# Editing a nanobody against a DUF6457 domain-containing protein

The target is a DUF6457 domain-containing protein from Microbacteriaceae.

Target sequence: MSAEALPPEALDEWVKALAARLGLDPSEVPIGVLLDVTRDVAHNVTRPAGPLSTYLIGMAAARSGGTAADAERASAIATELALGWTGGTP

Starting nanobody, numbered sequentially along the chain: QVQLVESGGGLVQPGGSLRLSCAASGFTFSDYRMTWVRQAPGKGPEWIAVILQLGSTVRTDSTKGRFTISRDNAKNTLYLQMTSLKPEDTALYYCAKSADYYEDEDYRGPGTQVTVSS

Predicted structure:
Amino acid sequence: MSAEALPPEALDEWVKALAARLGLDPSEVPIGVLLDVTRDVAHNVTRPAGPLSTYLIGMAAARSGGTAADAERASAIATELALGWTGGTP
Amino acid sequence: QVQLVESGGGLVQPGGSLRLSCAASGFTFSDYRMTWVRQAPGKGPEWIAVILQLGSTVRTDSTKGRFTISRDNAKNTLYLQMTSLKPEDTALYYCAKSADYYEDEDYRGPGTQVTVSS
């Protein structure tokens, strides 16, 4: 049974508020892209790997310029790895 | 209502090429990641290629780089360019729209048949 989903506006407001407190531009945060990669990792690796993956993606994006496109490129790498992941089982 | 309609399949000889299209409606196409999936008779679905919202792509290793996914957000259309087709590429090919964060499953179209045979 799925938990009740939060309204989409709540995610936007949270990201905007957090980005402001961190001194970051919220327009460079590709929320949908990050949610997609988190789902890929949760389904193909393990759910706790989702937050770790988004952290690593953020670090990579920042080194590349910190734009939404940089985060998407890093996210694509994570998706590719997750979709081919066997979890060390056959 | 979300709708995905694939086209461009058919019978082709080994070594041939095809371009598949997926016409999308009922959602803001540019907001969603899109995927091509294929299913051969008696087998489970196999993802082929993924294109993210800003254009980054991921391709499955099994096609050895012979298939290229692309999107035209102005036309709400997803494409799969297939080259160097082999008999093992014979399958039903369908596109999928990524689930919203509150959904469990992607939305999939009915597919278009690709048959590679001499």

All structures and binding outcomes here are computed predictions, not measurements.

## R33S and S56E

The binder's Arg33, in CDR1, lies against target Asp36 and forms a salt bridge with Asp40. Its Ser56, in CDR2, hydrogen-bonds to target Glu72. Together, the edits are predicted to destabilize the complex greatly, and no reliable binding mode emerges. Losing the salt bridge and placing an acid beside Glu72 could both contribute.

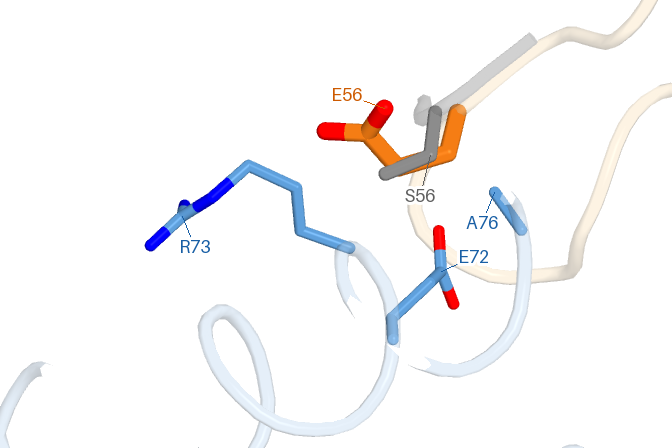
S56E near target Glu72, Arg73 and Ala76, with the old side chain gray, the new one orange and target residues blue. Only one of the repeated predictions is pictured each time, with dashes for its possible hydrogen bonds; the description keeps to bonds found in a majority of the models.

## Q53K, S56R and Y101L

Besides Ser56, this mutant replaces Gln53, which hydrogen-bonds to target Asp36, and CDR3's Tyr101, which rests on target Pro8, Leu11 and Leu35. The calculation strongly disfavors it and cannot place the binder confidently. Adding positive charge near the target's acids is apparently not enough.

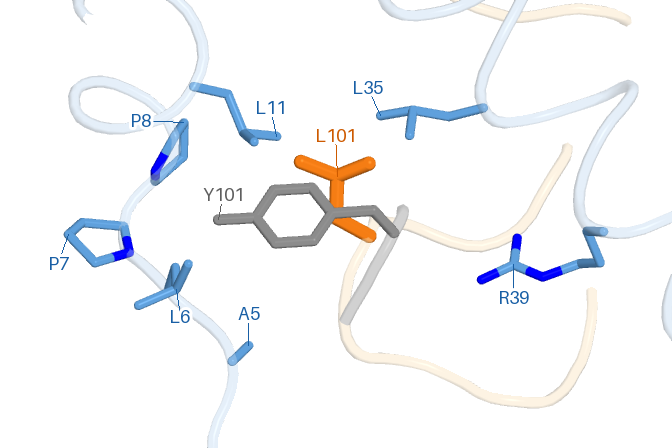
Y101L laid onto the incumbent's pose, near target Pro8, Leu11 and Leu35.

## Q53L and Y101W

Gln53 also touches target Val33, while Tyr101 hydrogen-bonds to the target backbone at Leu6 and Pro7. Replacing both is heavily disfavored by the calculation, leaving the pose uncertain. Leucine lacks glutamine's amide and tryptophan lacks tyrosine's hydroxyl, so lost polar contacts may be responsible.

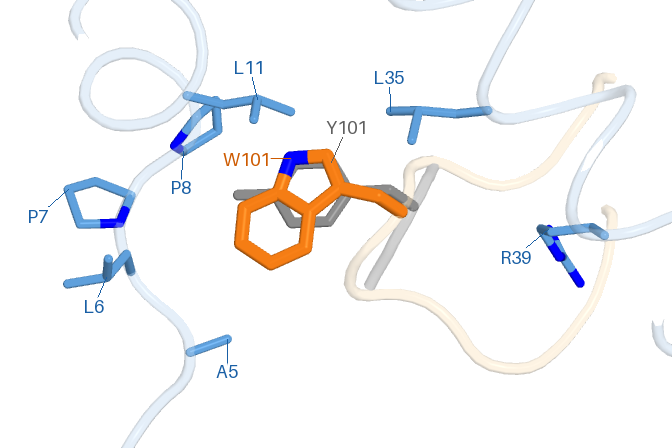
Y101W beside target Leu6, Pro7 and Pro8.

## L52F, Q53E and E103D

The binder's Leu52 sits against target Glu72 and Ala76, Gln53 bonds to target Asp36, and Glu103 grazes target Arg39. Predicted stability is essentially unchanged, so the starting design remains the incumbent. Phe52 additionally reaches target Val33, Ser75 and Thr79, and Asp103 makes a backbone hydrogen bond with Arg39. Glu53, however, approaches the target's like-charged Asp36 and Glu72, so gains and repulsion may cancel.

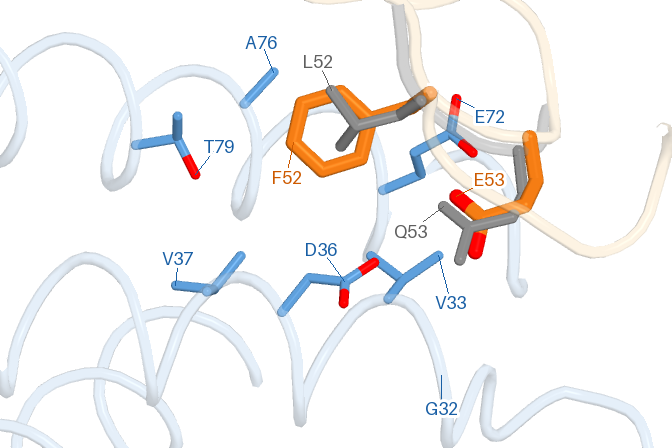
L52F and Q53E among target Val33, Asp36, Glu72 and Thr79.

## S98F and D104I

In CDR3, Ser98 only brushes target Asp36, as Asp104 does target Ser2. The two hydrophobic replacements are predicted to destabilize the complex severely. There is no dependable pose to inspect, but a phenyl ring may crowd Asp36.

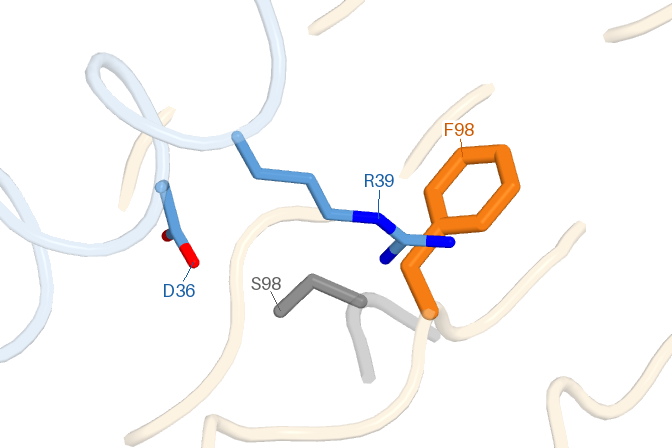
S98F near target Asp36 and Arg39.

## S56R and Y101L

These edits return without Q53K, replacing the serine bonded to target Glu72 and the tyrosine on target Pro8. The calculation disfavors the pair, again without a settled pose. The setback is smaller than with Q53K included, suggesting that lysine at binder position 53 carries its own cost.

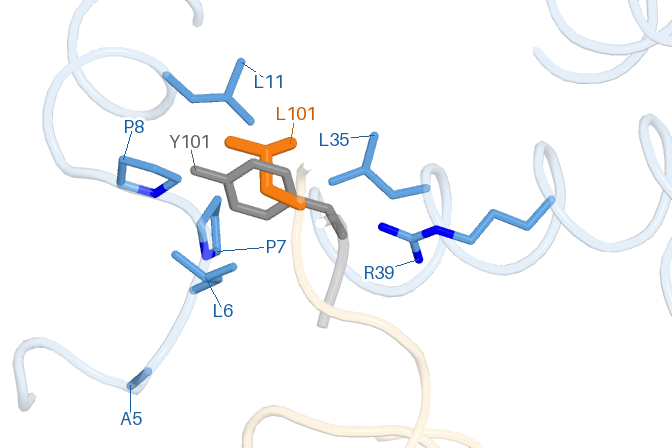
Y101L beside target Pro8, Leu11 and Leu35.

## R33H and Q53W

Arg33 and Gln53 both meet target Asp36, and the arginine also pairs with target Asp40. This mutant is strongly disfavored by the calculation, and its contacts are unresolved. Short, mostly neutral histidine probably cannot keep the salt bridge, while tryptophan may be too bulky.

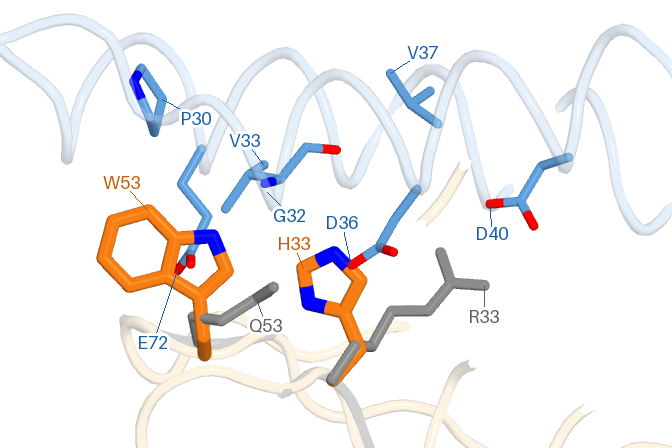
Q53W and R33H laid onto the incumbent's pose, near target Val33, Asp36 and Asp40.

## L52Y and S56T

Leu52 contacts target Glu72 and Ala76, and Ser56 bonds to that same glutamate. The pair is predicted to stabilize the complex, making this mutant the incumbent.

Tyr52 adds contact with target Val33 and a hydrogen bond to Thr79. Thr56 keeps serine's bonds while reaching target Arg73 and Ala76. Elsewhere, the binder's Ser98 gains a hydrogen bond to target Asp36. Both edits extend the interface while preserving existing contacts, which likely explains the gain, though their shares cannot be separated.

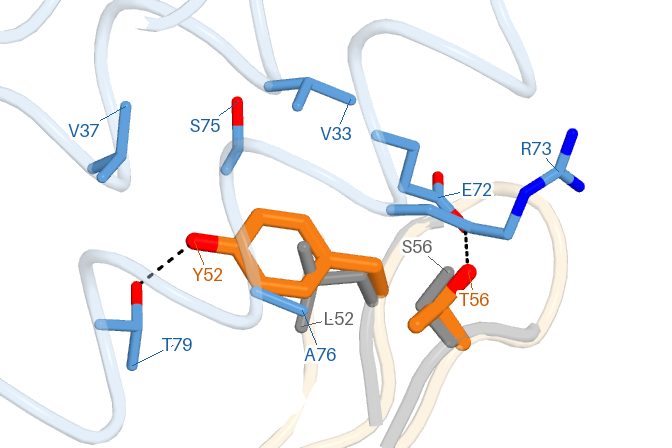
L52Y and S56T against target Val33, Glu72, Arg73, Ala76 and Thr79.

## R33L and Y101N

In the new incumbent, Arg33 still pairs with target Asp40, and Tyr101 covers target Pro8 and Leu11. A large destabilization is predicted, with no trustworthy pose. The missing charge, the missing ring or both could account for it.

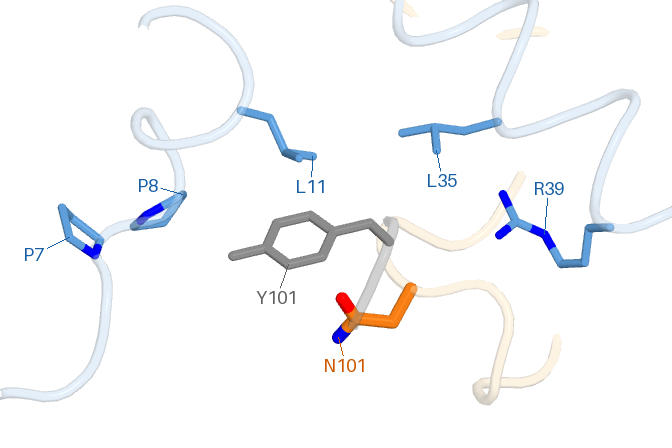
Y101N laid onto the incumbent's pose, near target Pro8 and Leu11.

## R33H and Y52L

Histidine replaces the arginine paired with target Asp40, and Tyr52, bonded to target Thr79, reverts to leucine. The calculation strongly disfavors the result and finds no convincing placement. Because the starting design accommodates Leu52, suspicion falls mainly on losing Arg33.

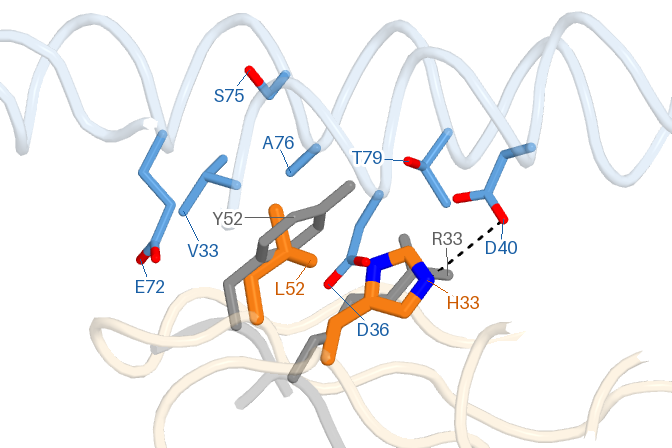
Y52L and R33H near target Asp36, Asp40 and Thr79.

## Q53S and A99D

Gln53 bonds to target Asp36, while Ala99 touches target Arg39 and shares a backbone hydrogen bond with it. These edits are predicted to destabilize the complex sharply, and the pose is unclear. Serine may be too short to reach Asp36, and the new aspartate may be repelled by nearby target acids.

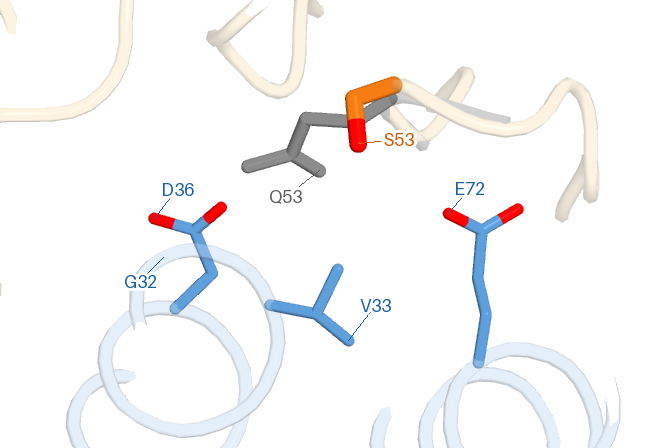
Q53S laid onto the incumbent's pose, near target Val33, Asp36 and Glu72.

## A99P, Y101D and Y102L

Within CDR3, Ala99 meets target Arg39, Tyr101 lies on target Pro8 and Leu11, and Tyr102 has no lasting partner. The calculation favors this mutant, and all three edits carry forward.

Pro99 stays against Arg39, Asp101 makes a backbone hydrogen bond with it, and Leu102 settles on target Leu35 and Thr38. The binder's Glu103 also gains a salt bridge to target Arg47. The loop seems to trade one hydrophobic contact for another, perhaps helped by proline's rigidity. In this setting, Tyr101 is dispensable.

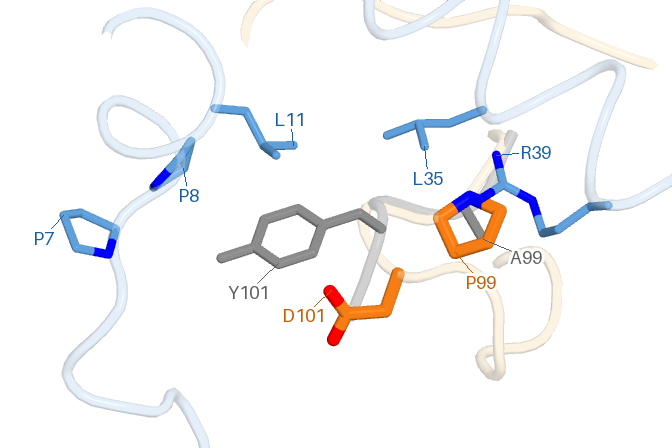
Y101D and A99P near target Pro8, Leu35 and Arg39.

## Y52I and Q53L

Tyr52 hydrogen-bonds to target Thr79, and Gln53 to target Asp36 and Glu72. Making both aliphatic is predicted to destabilize the complex. Ile52 retains much of the packing and Leu53 touches target Val33, but those hydrogen bonds vanish, and Leu102 leaves target Leu35. Hydrophobic contact alone appears a poor substitute here.

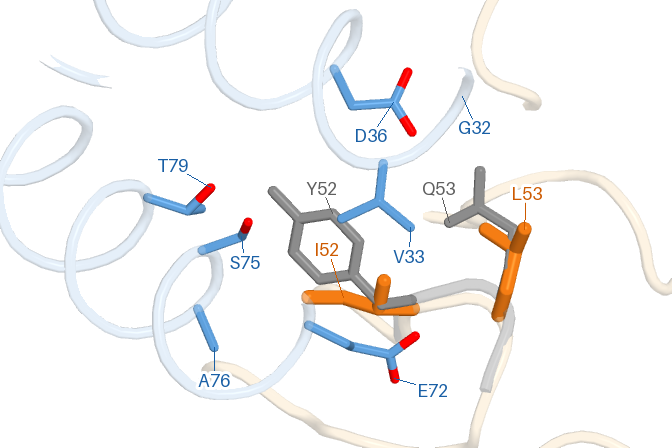
Y52I and Q53L among target Val33, Asp36, Glu72 and Thr79.

## L54N, D101H and D104E

Leu54 nestles against target Ala68, Ala69 and Glu72. Asp101 has its backbone bond with target Arg39, which the binder's Asp104 only skims. The mutant is heavily disfavored by the calculation and lacks a credible pose. Polar asparagine may suit the alanine patch badly, although the CDR3 edits could also matter.

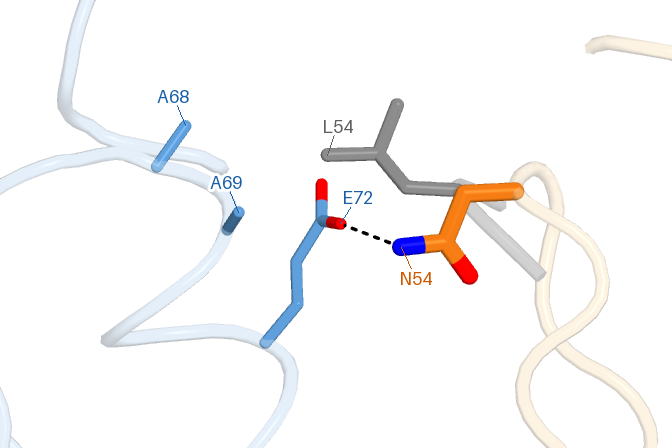
L54N beside target Ala68, Ala69 and Glu72.

## R33S and P99E

Arg33 bridges to target Asp40, and Pro99 leans on target Arg39. The prediction is a much less stable complex with no well-defined arrangement. Removing a positive charge and adding a negative one plausibly works against the target's Asp36 and Asp40.

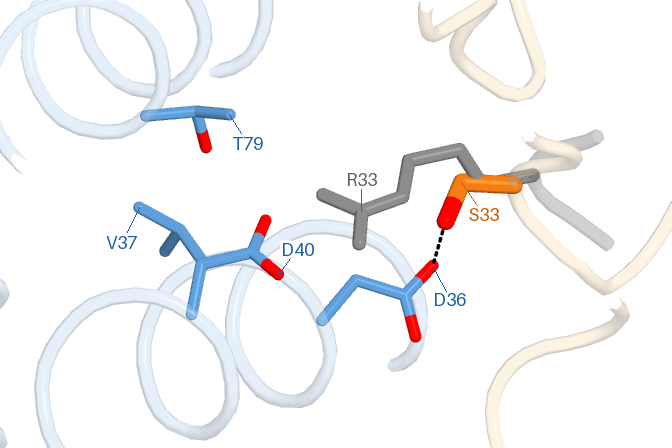
R33S near target Asp36 and Asp40.

## E103R and D104N

Glu103 holds the salt bridge to target Arg47, while Asp104 scarcely meets target Arg39. These edits are predicted to stabilize the complex, and the mutant becomes the incumbent.

Arg103 gives up that bridge and hydrogen-bonds to the backbone of target Ala3, while Asn104 remains peripheral. Tyr52 gains contact with target Ser75, but Arg33 now sits near the target's like-charged Arg39. These mixed changes do not clearly explain the improvement.

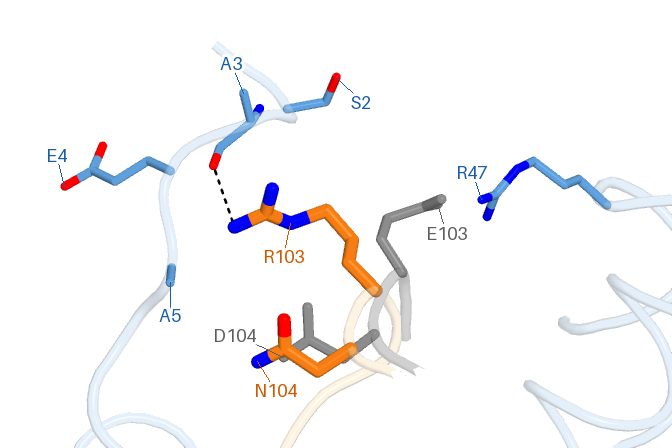
E103R and D104N near target Ala3, Glu4 and Arg47.

## Q53K, D100I and R103V

Gln53 bonds to target Asp36, Asp100 lightly touches target Leu35, and Arg103 bonds to target Ala3. The calculation disfavors this combination by a wide margin. Ile100 finds target Pro8, but Lys53 merely grazes target Glu72 and Val103 has no consistent partner. Ser98 also loses its bond to target Asp36, although Arg33 gains a salt bridge there. The lost hydrogen bonds probably outweigh the additions.

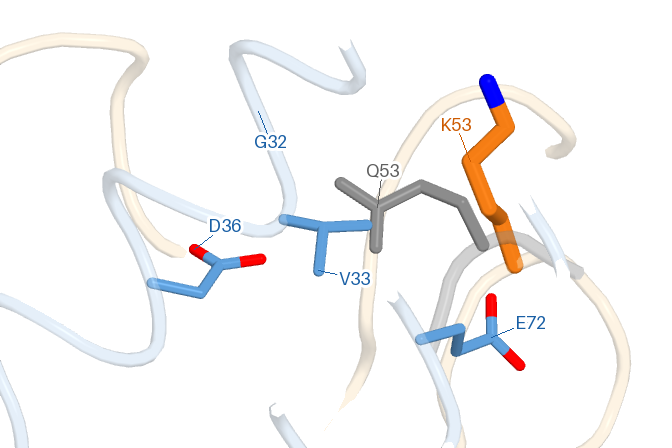
Q53K near target Val33, Asp36 and Glu72.

## G55N and R103L

Gly55 makes a backbone hydrogen bond with target Glu72, and Arg103 reaches the backbone of target Ala3. Changing both is predicted to destabilize the complex. Asn55 keeps its bond, Leu103 rests on target Glu4 instead, and Tyr52 slips off target Ser75. The cost may come from losing arginine's hydrogen bond or glycine's backbone freedom.

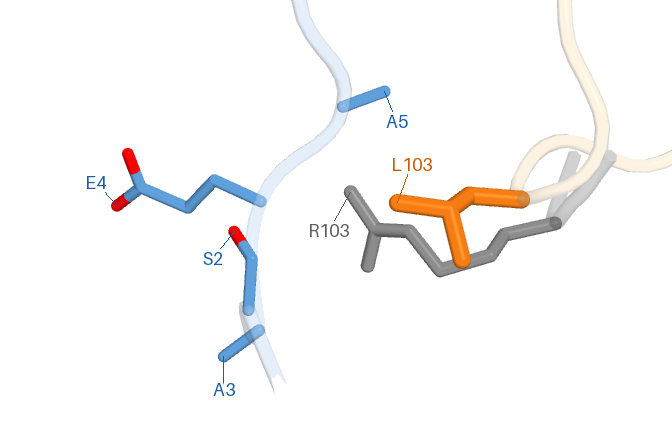
R103L beside target Ala3 and Glu4.

## Y52F and L54S

Tyr52 bonds to target Thr79, and Leu54 covers target Ala68 and Ala69. This mutant is strongly disfavored by the calculation. Phe52 keeps most of the packing but lacks the hydroxyl, while Ser54 exchanges its packing for another hydrogen bond to target Glu72. Gln53 loses its bond with Glu72, and Ser98 its bond with target Asp36. Either edit could be loosening the surrounding interface.

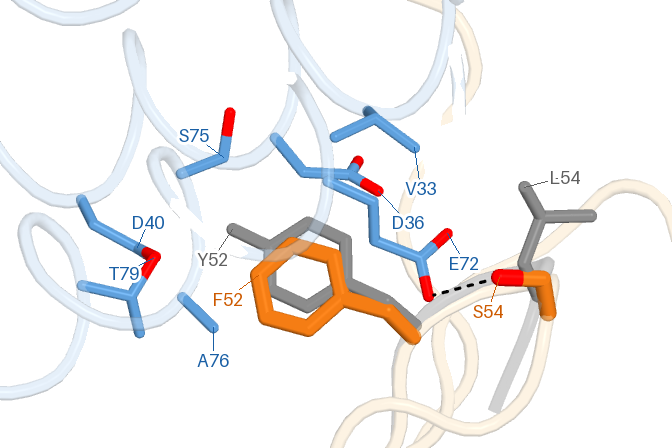
Y52F and L54S with target Val33, Glu72, Ala76 and Thr79.

## The resulting design

The best design carries L52Y, S56T, A99P, Y101D, Y102L, E103R and D104N. The calculation favors it greatly over the start, although its modelled interface is only moderately confident.

Final sequence: QVQLVESGGGLVQPGGSLRLSCAASGFTFSDYRMTWVRQAPGKGPEWIAVIYQLGTTVRTDSTKGRFTISRDNAKNTLYLQMTSLKPEDTALYYCAKSPDDLRNEDYRGPGTQVTVSS

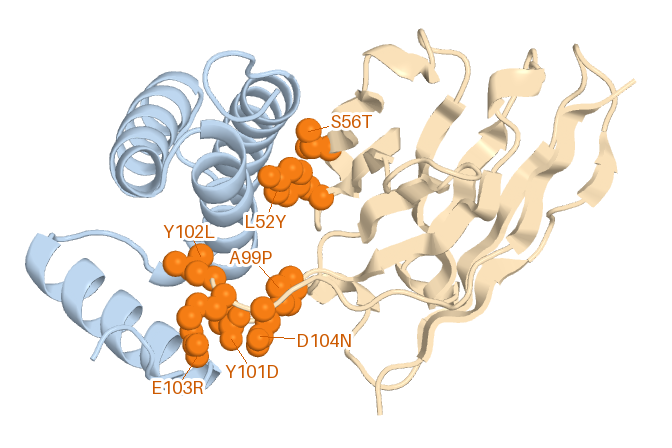
The final complex, with the target pale blue, the binder pale orange and side chains that differ from the start as orange spheres.

## What this target wants from a binder

The predictions favor a binder that meets the target's Asp36, Asp40 and Glu72 with well-placed polar groups. On the binder, Arg33 supplies the salt bridge to Asp40, Gln53 and Ser98 bond to Asp36, and positions 53 to 56 form backbone hydrogen bonds with Glu72.

Around these, the favored side chains are tyrosine at 52, for its ring and hydroxyl, leucine at 54, for the target's alanine patch, and threonine at 56. The binder's Trp47 and Val58 add packing but are untested. CDR3 is more adaptable: the calculation prefers Pro99 and Asp101 at target Arg39, Leu102 on target Leu35 and Thr38, and Arg103 near the target's N-terminus.

The predictions argue against replacing Arg33, putting charged residues at 56, making 54 polar, or placing lysine or a hydrophobic residue at 53. Because every mutant combines edits, these position-by-position preferences remain inferences.